Q: The target is the DUF4054 domain-containing protein from Aquitalea.

Target sequence: MNKPLNTNLALRRTVDHYALRAHLVLDTARHQAMTINQAGELDCYLETAWQGACRAFKSPPVKLGQAKATMITLLGQCYTESDTMIVTEDQWHALREGVNCADGVWLRLPAGMLLATM

Starting minibinder: DDDDDEFDKQAAKAIKISSKYNKKYFSPEEVEEYSRGRRRMVKSAKKNGVRSWIYFYIFFVLYLL

Every effect on binding described here comes from computation on predicted structures, not from measurement.

What do the binder changes N22A and Y63F do?

A: The modelled interface deteriorates. Alanine cannot keep the hydrogen bond from Asn22, in the binder's first helix, to the target's Trp50. Position 63, in the third helix, has little contact either way, so the lost bond is the likelier cause.

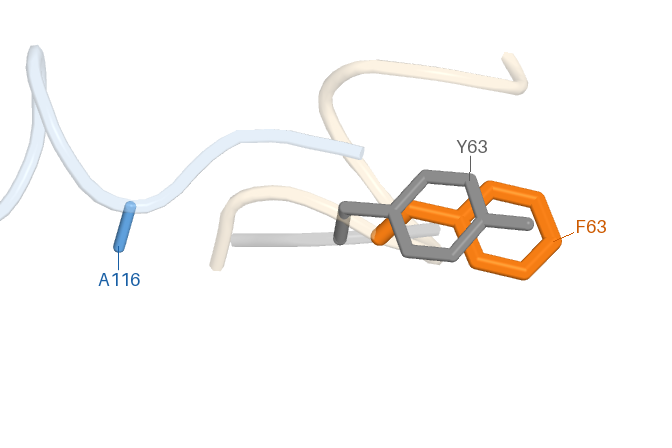
Y63F is shown near the target's Ala116, with the old side chain gray, the new one orange and target residues blue. These views use one predicted model apiece and draw its polar contacts as dashes; the text follows the consensus of the predictions, so the two can differ.

Q: What about S18K with Y57F?

A: The modelled interface deteriorates sharply. In the first helix, Ser18 hydrogen-bonds to the target's Glu47. Lysine forms a salt bridge there instead, but sits near the target's positive Lys68, and the binder's Arg38 loses its own bridge to Glu47. In the third helix, Phe57 only grazes Glu47, which tyrosine rested against.

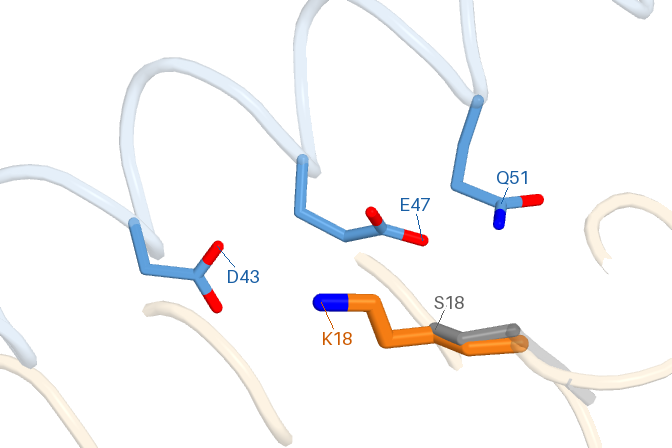
S18K is shown with the target's Asp43, Glu47 and Gln51.

Q: And Y34K with L64Y?

A: This pair makes the modelled interface deteriorate. Tyr34, in the second helix, hydrogen-bonds to the target's Asp43 and Lys68 and lies against Met71, Ile72 and Leu75. Lysine pairs with Asp43 but covers less of that greasy patch and brings like charge near Lys68. Tyr64 keeps the target's Met113 and reaches Leu11, leaving Gln51, Arg55 and Leu114.

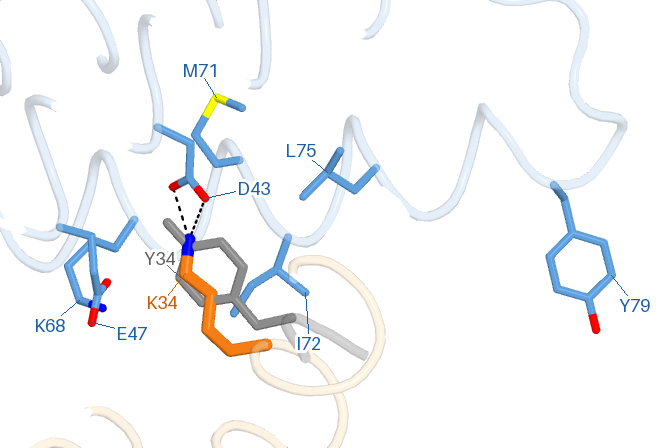
Y34K is shown with target residues including Asp43, Lys68, Ile72 and Leu75.

Q: How does the mutant with E30M and R40P fare?

A: The modelled interface deteriorates badly, and no reliable binding pose emerges. In the incumbent's second helix, Glu30 touches the target's Ile72, while Arg40 bonds to the backbone of Cys78 and pairs with Asp83. Proline can make neither link and may distort the helix.

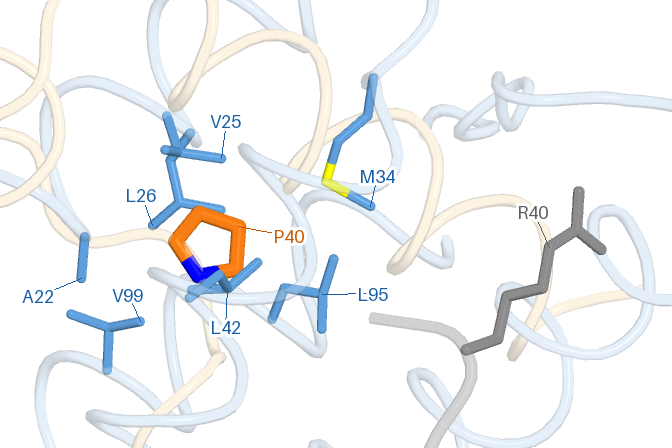
R40P, with the mutant overlaid on the incumbent's pose, is shown with target residues including Val25, Leu26 and Met34.

Q: What comes of N22D, E30Q and Y57F?

A: The modelled interface deteriorates. Asp22 keeps the bond to the target's Trp50 and gains a salt bridge to Lys68, but lies near the negative Glu47, which may offset the gain. Gln30 and Phe57 keep their predecessors' contacts with the target's Ile72 and Glu47.

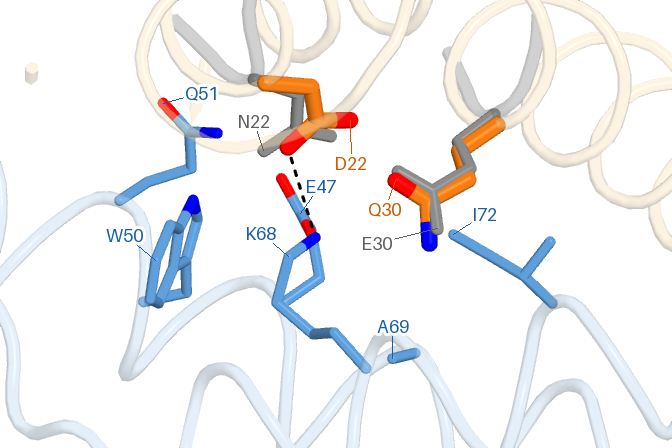
N22D and E30Q are shown with target residues including Glu47, Trp50, Lys68 and Ile72.

Q: And Y21Q, F26H and L65F together?

A: Again the modelled interface deteriorates. Phe26, in the loop after the first helix, nestles among the target's Trp50, Lys68, Ala69 and Ile72; the more polar histidine retains only Trp50. Gln21 trades the target's Arg55 for Gln51 and Cys54. At the binder's tip, Phe65 gains the target's Gln51, Gly52 and Arg55 but loses Leu115 and a backbone bond to Met113.

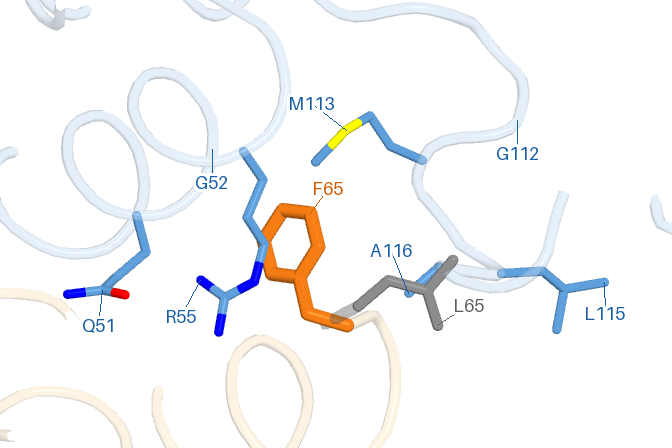
L65F is shown with target residues including Gln51, Gly52, Arg55 and Met113.

Q: What happens with I17V and R38P?

A: The modelled interface deteriorates severely, leaving no trustworthy pose. Ile17 only brushes the target, whereas Arg38 forms salt bridges with the target's Asp43 and Glu47. Proline lacks both that charge and the backbone NH a helix needs, making it the likelier cause.

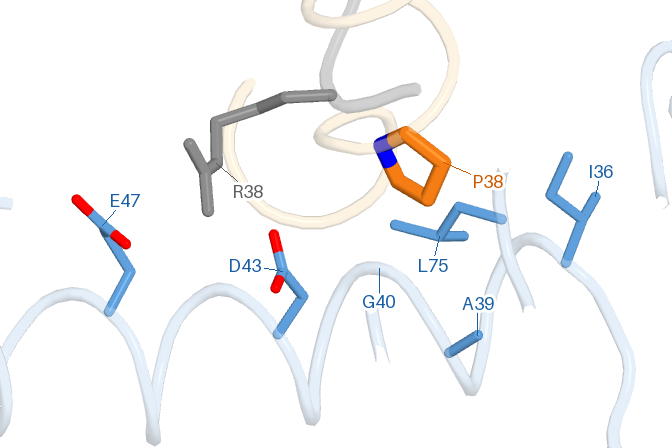
R38P is shown with target residues including Asp43, Glu47 and Leu75.

Q: How about A45Q, F60L and L64V?

A: With these, the modelled interface deteriorates. Gln45 adds a hydrogen bond to the target's Asn37, but the third helix loses coverage. Leu60 keeps the target's Thr48 and Trp106 while dropping Gly52 and Leu114, and Val64 retains only Leu114. The smaller side chains probably fill this surface less well.

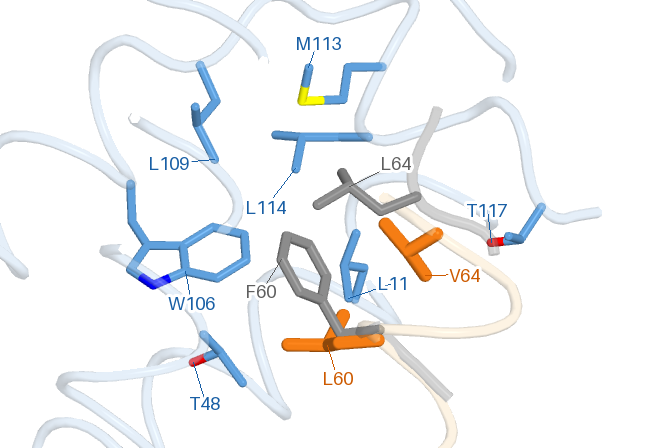
L64V and F60L are shown with target residues including Thr48, Trp106, Met113 and Leu114.

Q: What do S52T and L65I do?

A: The modelled interface deteriorates. In the third helix, Ser52 hydrogen-bonds to the target's Tyr18 through backbone and side chain; threonine keeps only the backbone bond. Ile65 loses its backbone bond to the target's Met113 and settles against Gln51, Arg55 and Met113, which the binder's Leu64 gives up.

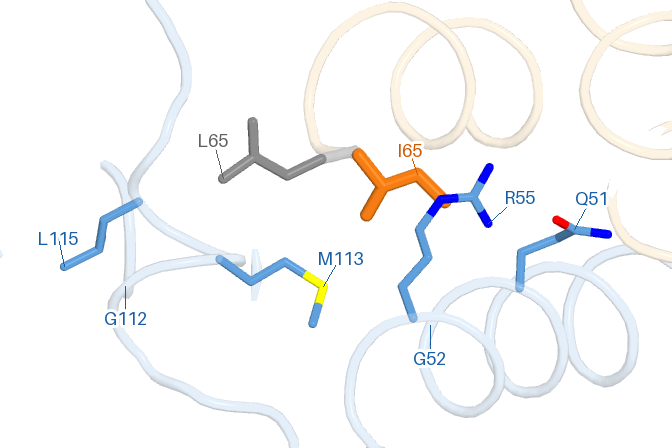
L65I is shown with target residues including Gln51, Arg55 and Met113.

Q: And Y34W with R38M?

A: The modelled interface improves, and this mutant becomes the incumbent. Trp34 keeps the bond to the target's Asp43 and lies against Glu47 and Ile72, though it leaves Lys68, Met71 and Leu75. Met38 surrenders arginine's salt bridges but removes a positive charge near the target's Lys68. That relief may help, as may the binder's new hydrogen bonds from Asn22 to the target's Gln51 and from Arg40 to the backbone of Tyr79. Neither change is tested alone.

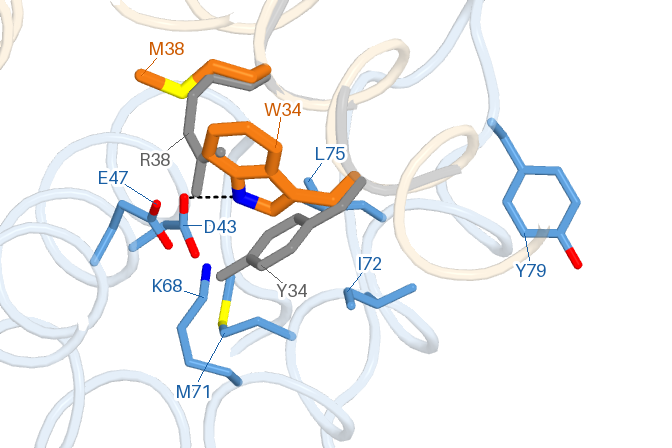
Y34W and R38M are shown with target residues including Asp43, Glu47, Lys68 and Ile72.

Q: What do S18H and E33L do to that incumbent?

A: The modelled interface deteriorates steeply. His18 still bonds to the target's Glu47 and Gln51, while Leu33 keeps Ile72 but loses glutamate's bond to the backbone of Gly76. Binder contacts with the target's Asp43, Cys44 and Gly52 also slip. As with lysine, extra bulk at 18 may interfere, though the contacts do not fully explain so large a drop.

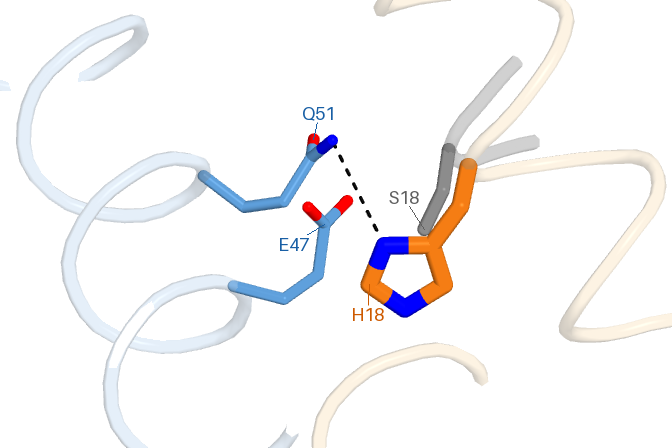
S18H is shown with the target's Glu47 and Gln51.

Q: What about M41F with Y57F?

A: The modelled interface deteriorates. In the second helix, Phe41 leaves methionine's target partners Ala39, Asp43 and Leu75 for Asn37, Glu41 and Cys44. The binder's Trp53, which occupies that area, loses the target's Gly40 and its backbone bond to Tyr18, suggesting that the rings compete. Phe57 shifts from the target's Glu47 to Cys44.

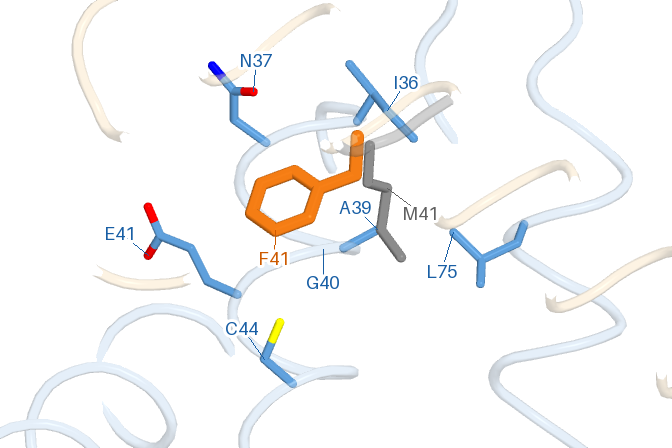
M41F is shown with target residues including Ile36, Asn37, Gly40 and Cys44.

Q: And E30L with R40N?

A: Here the modelled interface deteriorates. Leu30 still touches the target's Ile72, but Asn40 seems too short to replace arginine, losing the bonds to the backbone of the target's Cys78 and Tyr79 and the salt bridge to Asp83.

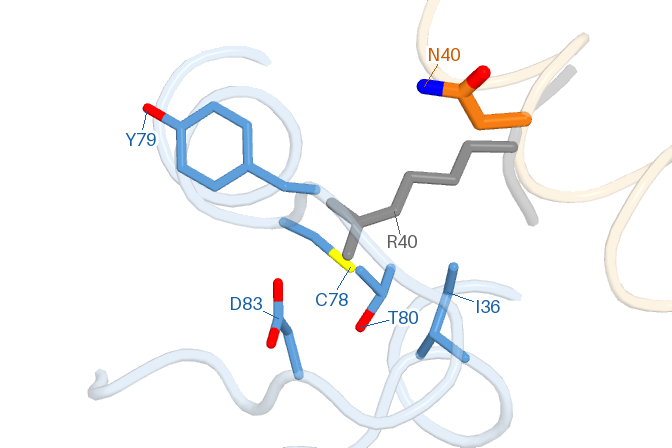
R40N is shown with target residues including Cys78, Tyr79 and Asp83.

Q: How do Y25V, F26L and L64S fare?

A: The modelled interface deteriorates drastically, with no dependable pose. In the incumbent, Tyr25 covers the target's Trp50, Cys54 and Pro60, Phe26 adjoins it on Trp50, and Leu64 touches Leu11. Removing both rings plausibly strips an anchor, although serine at 64 may contribute.

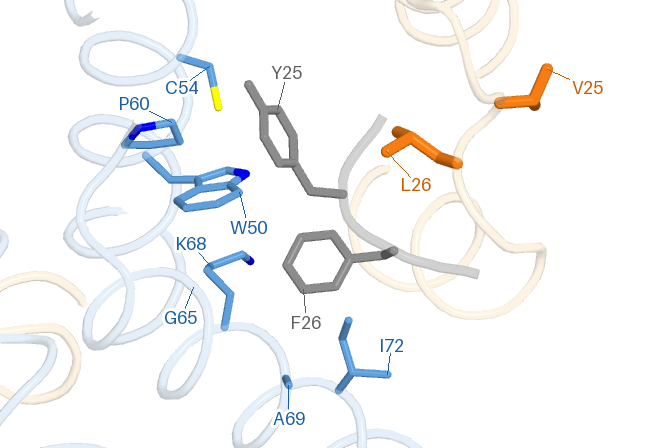
F26L and Y25V, overlaid on the incumbent's pose, are shown with target residues including Trp50, Cys54, Pro60 and Ile72.

Q: What follows from E30D, Y57S and F60L?

A: The modelled interface deteriorates greatly. Asp30 keeps the target's Ile72, but Ser57 no longer rests on Glu47 and Leu60 loses Gly52. The binder's Trp34 also loses its bond to the target's Asp43. Shrinking neighboring aromatics probably leaves the third helix poorly seated.

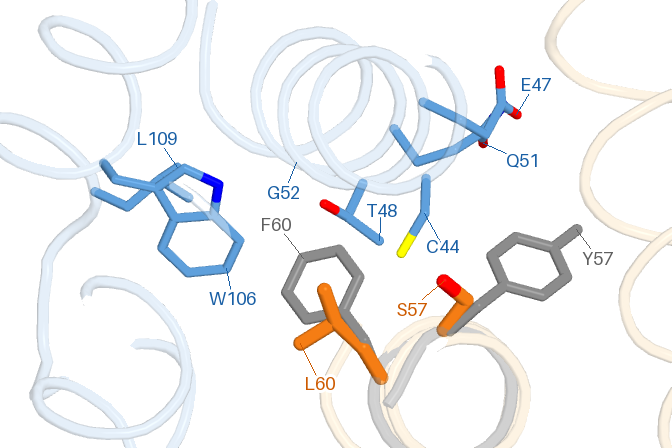
F60L and Y57S are shown with target residues including Glu47, Thr48, Gly52 and Trp106.

Q: And E30Q, S44A and Y57H?

A: The modelled interface deteriorates. Gln30 and His57 preserve contact with the target's Ile72 and Glu47. Ala44, in the second helix, touches the target's Ile36 but lacks serine's hydrogen bond to Asn37, and the binder's Arg40 loses its bond to the target's Tyr79. Those polar losses may account for it.

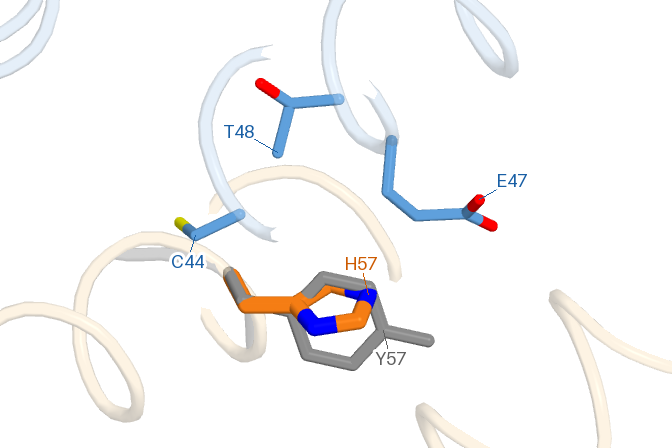
Y57H is shown with the target's Cys44, Glu47 and Thr48.

Q: What about M41F, W53A and L65F?

A: The modelled interface improves, making this the new incumbent. Phe41 lies against the target's Ile36, Asn37, Gly40 and Cys44. Ala53 gives up Gly40 and the backbone bond to Tyr18, but still touches Tyr18, Glu41 and Cys44, and may make room for that ring. Phe65 keeps leucine's target partners Gln51, Arg55 and Met113 and adds Thr48, Gly52, Trp106 and Leu109. The binder's Lys47 also pairs with the target's Glu81. M41F and L65F each appeared in earlier unsuccessful mutants, so context seems to matter.

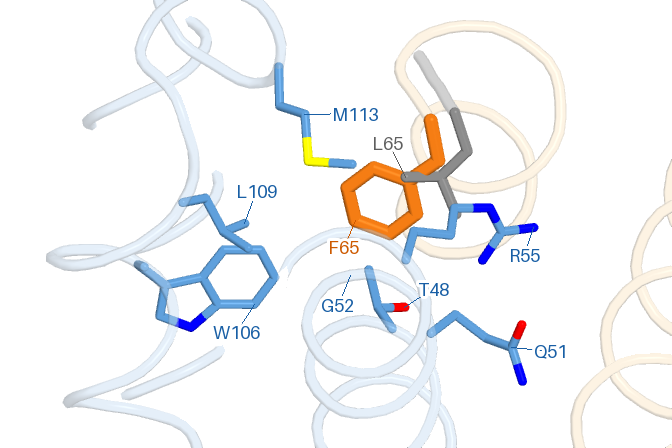
L65F is shown with target residues including Thr48, Gly52, Trp106 and Leu109.

Q: And N22L, R40K and N48T?

A: The modelled interface deteriorates. Lys40 trades a bond to the backbone of the target's Cys78 for bonds to Tyr79 and Ser82 and a salt bridge to Asp83, and Thr48 in the binder gains a bond to the target's Asn37. But Leu22 merely leans on the target's Trp50, where asparagine hydrogen-bonded to Glu47, Trp50 and Gln51. That loss probably outweighs the gains.

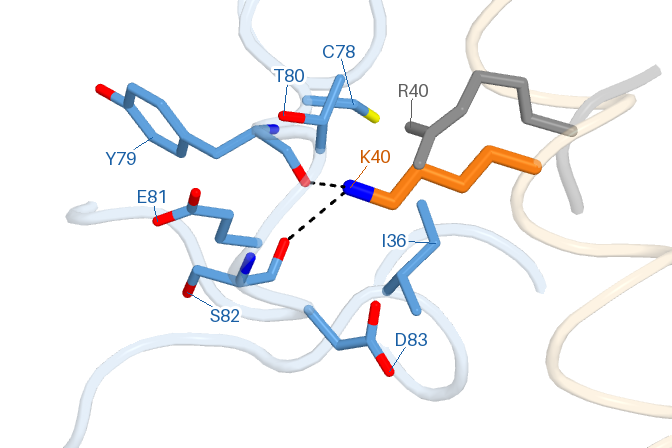
R40K is shown with target residues including Cys78, Tyr79, Ser82 and Asp83.

Q: Which design is best overall?

A: The one carrying Y34W, R38M, M41F, W53A and L65F. Its modelled interface improves greatly on the starting design's, and its pose is predicted with confidence.

Final sequence: DDDDDEFDKQAAKAIKISSKYNKKYFSPEEVEEWSRGMRRFVKSAKKNGVRSAIYFYIFFVLYLF

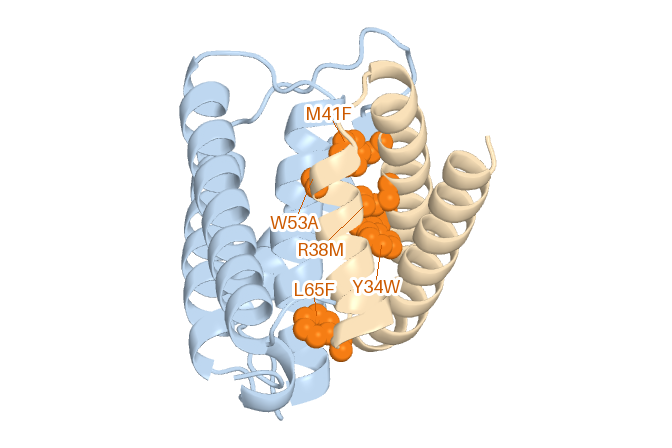
The final complex is shown with the target pale blue, the binder pale orange and the changed side chains as orange spheres.

Q: What does this target want from a binder?

A: The predictions favor aromatic coverage in several places. The binder's Tyr25 and Phe26 gather around the target's Trp50, Trp34 spans Asp43, Glu47 and Ile72, and Tyr57 rests on Cys44 and Glu47. The binder's Phe56, Phe60 and Phe65 cover the surface around the target's Thr48 and Trp106. Phe41 appears to fit best with a small residue at 53.

They also favor compact, neutral hydrogen-bonding residues: Ser18 and Asn22 by the target's Glu47 and Gln51, Ser44 by Asn37, and Ser52 by Tyr18. Binder position 40 suits a long, positive side chain reaching the target's loop around Cys78, while 38 accepts neutral methionine.

They disfavor proline in the second helix, bulk at 18, new positive charge near the target's Lys68, and smaller replacements for the rings at 25, 26, 57 and 60. Because every mutant combines changes, these preferences remain inferences.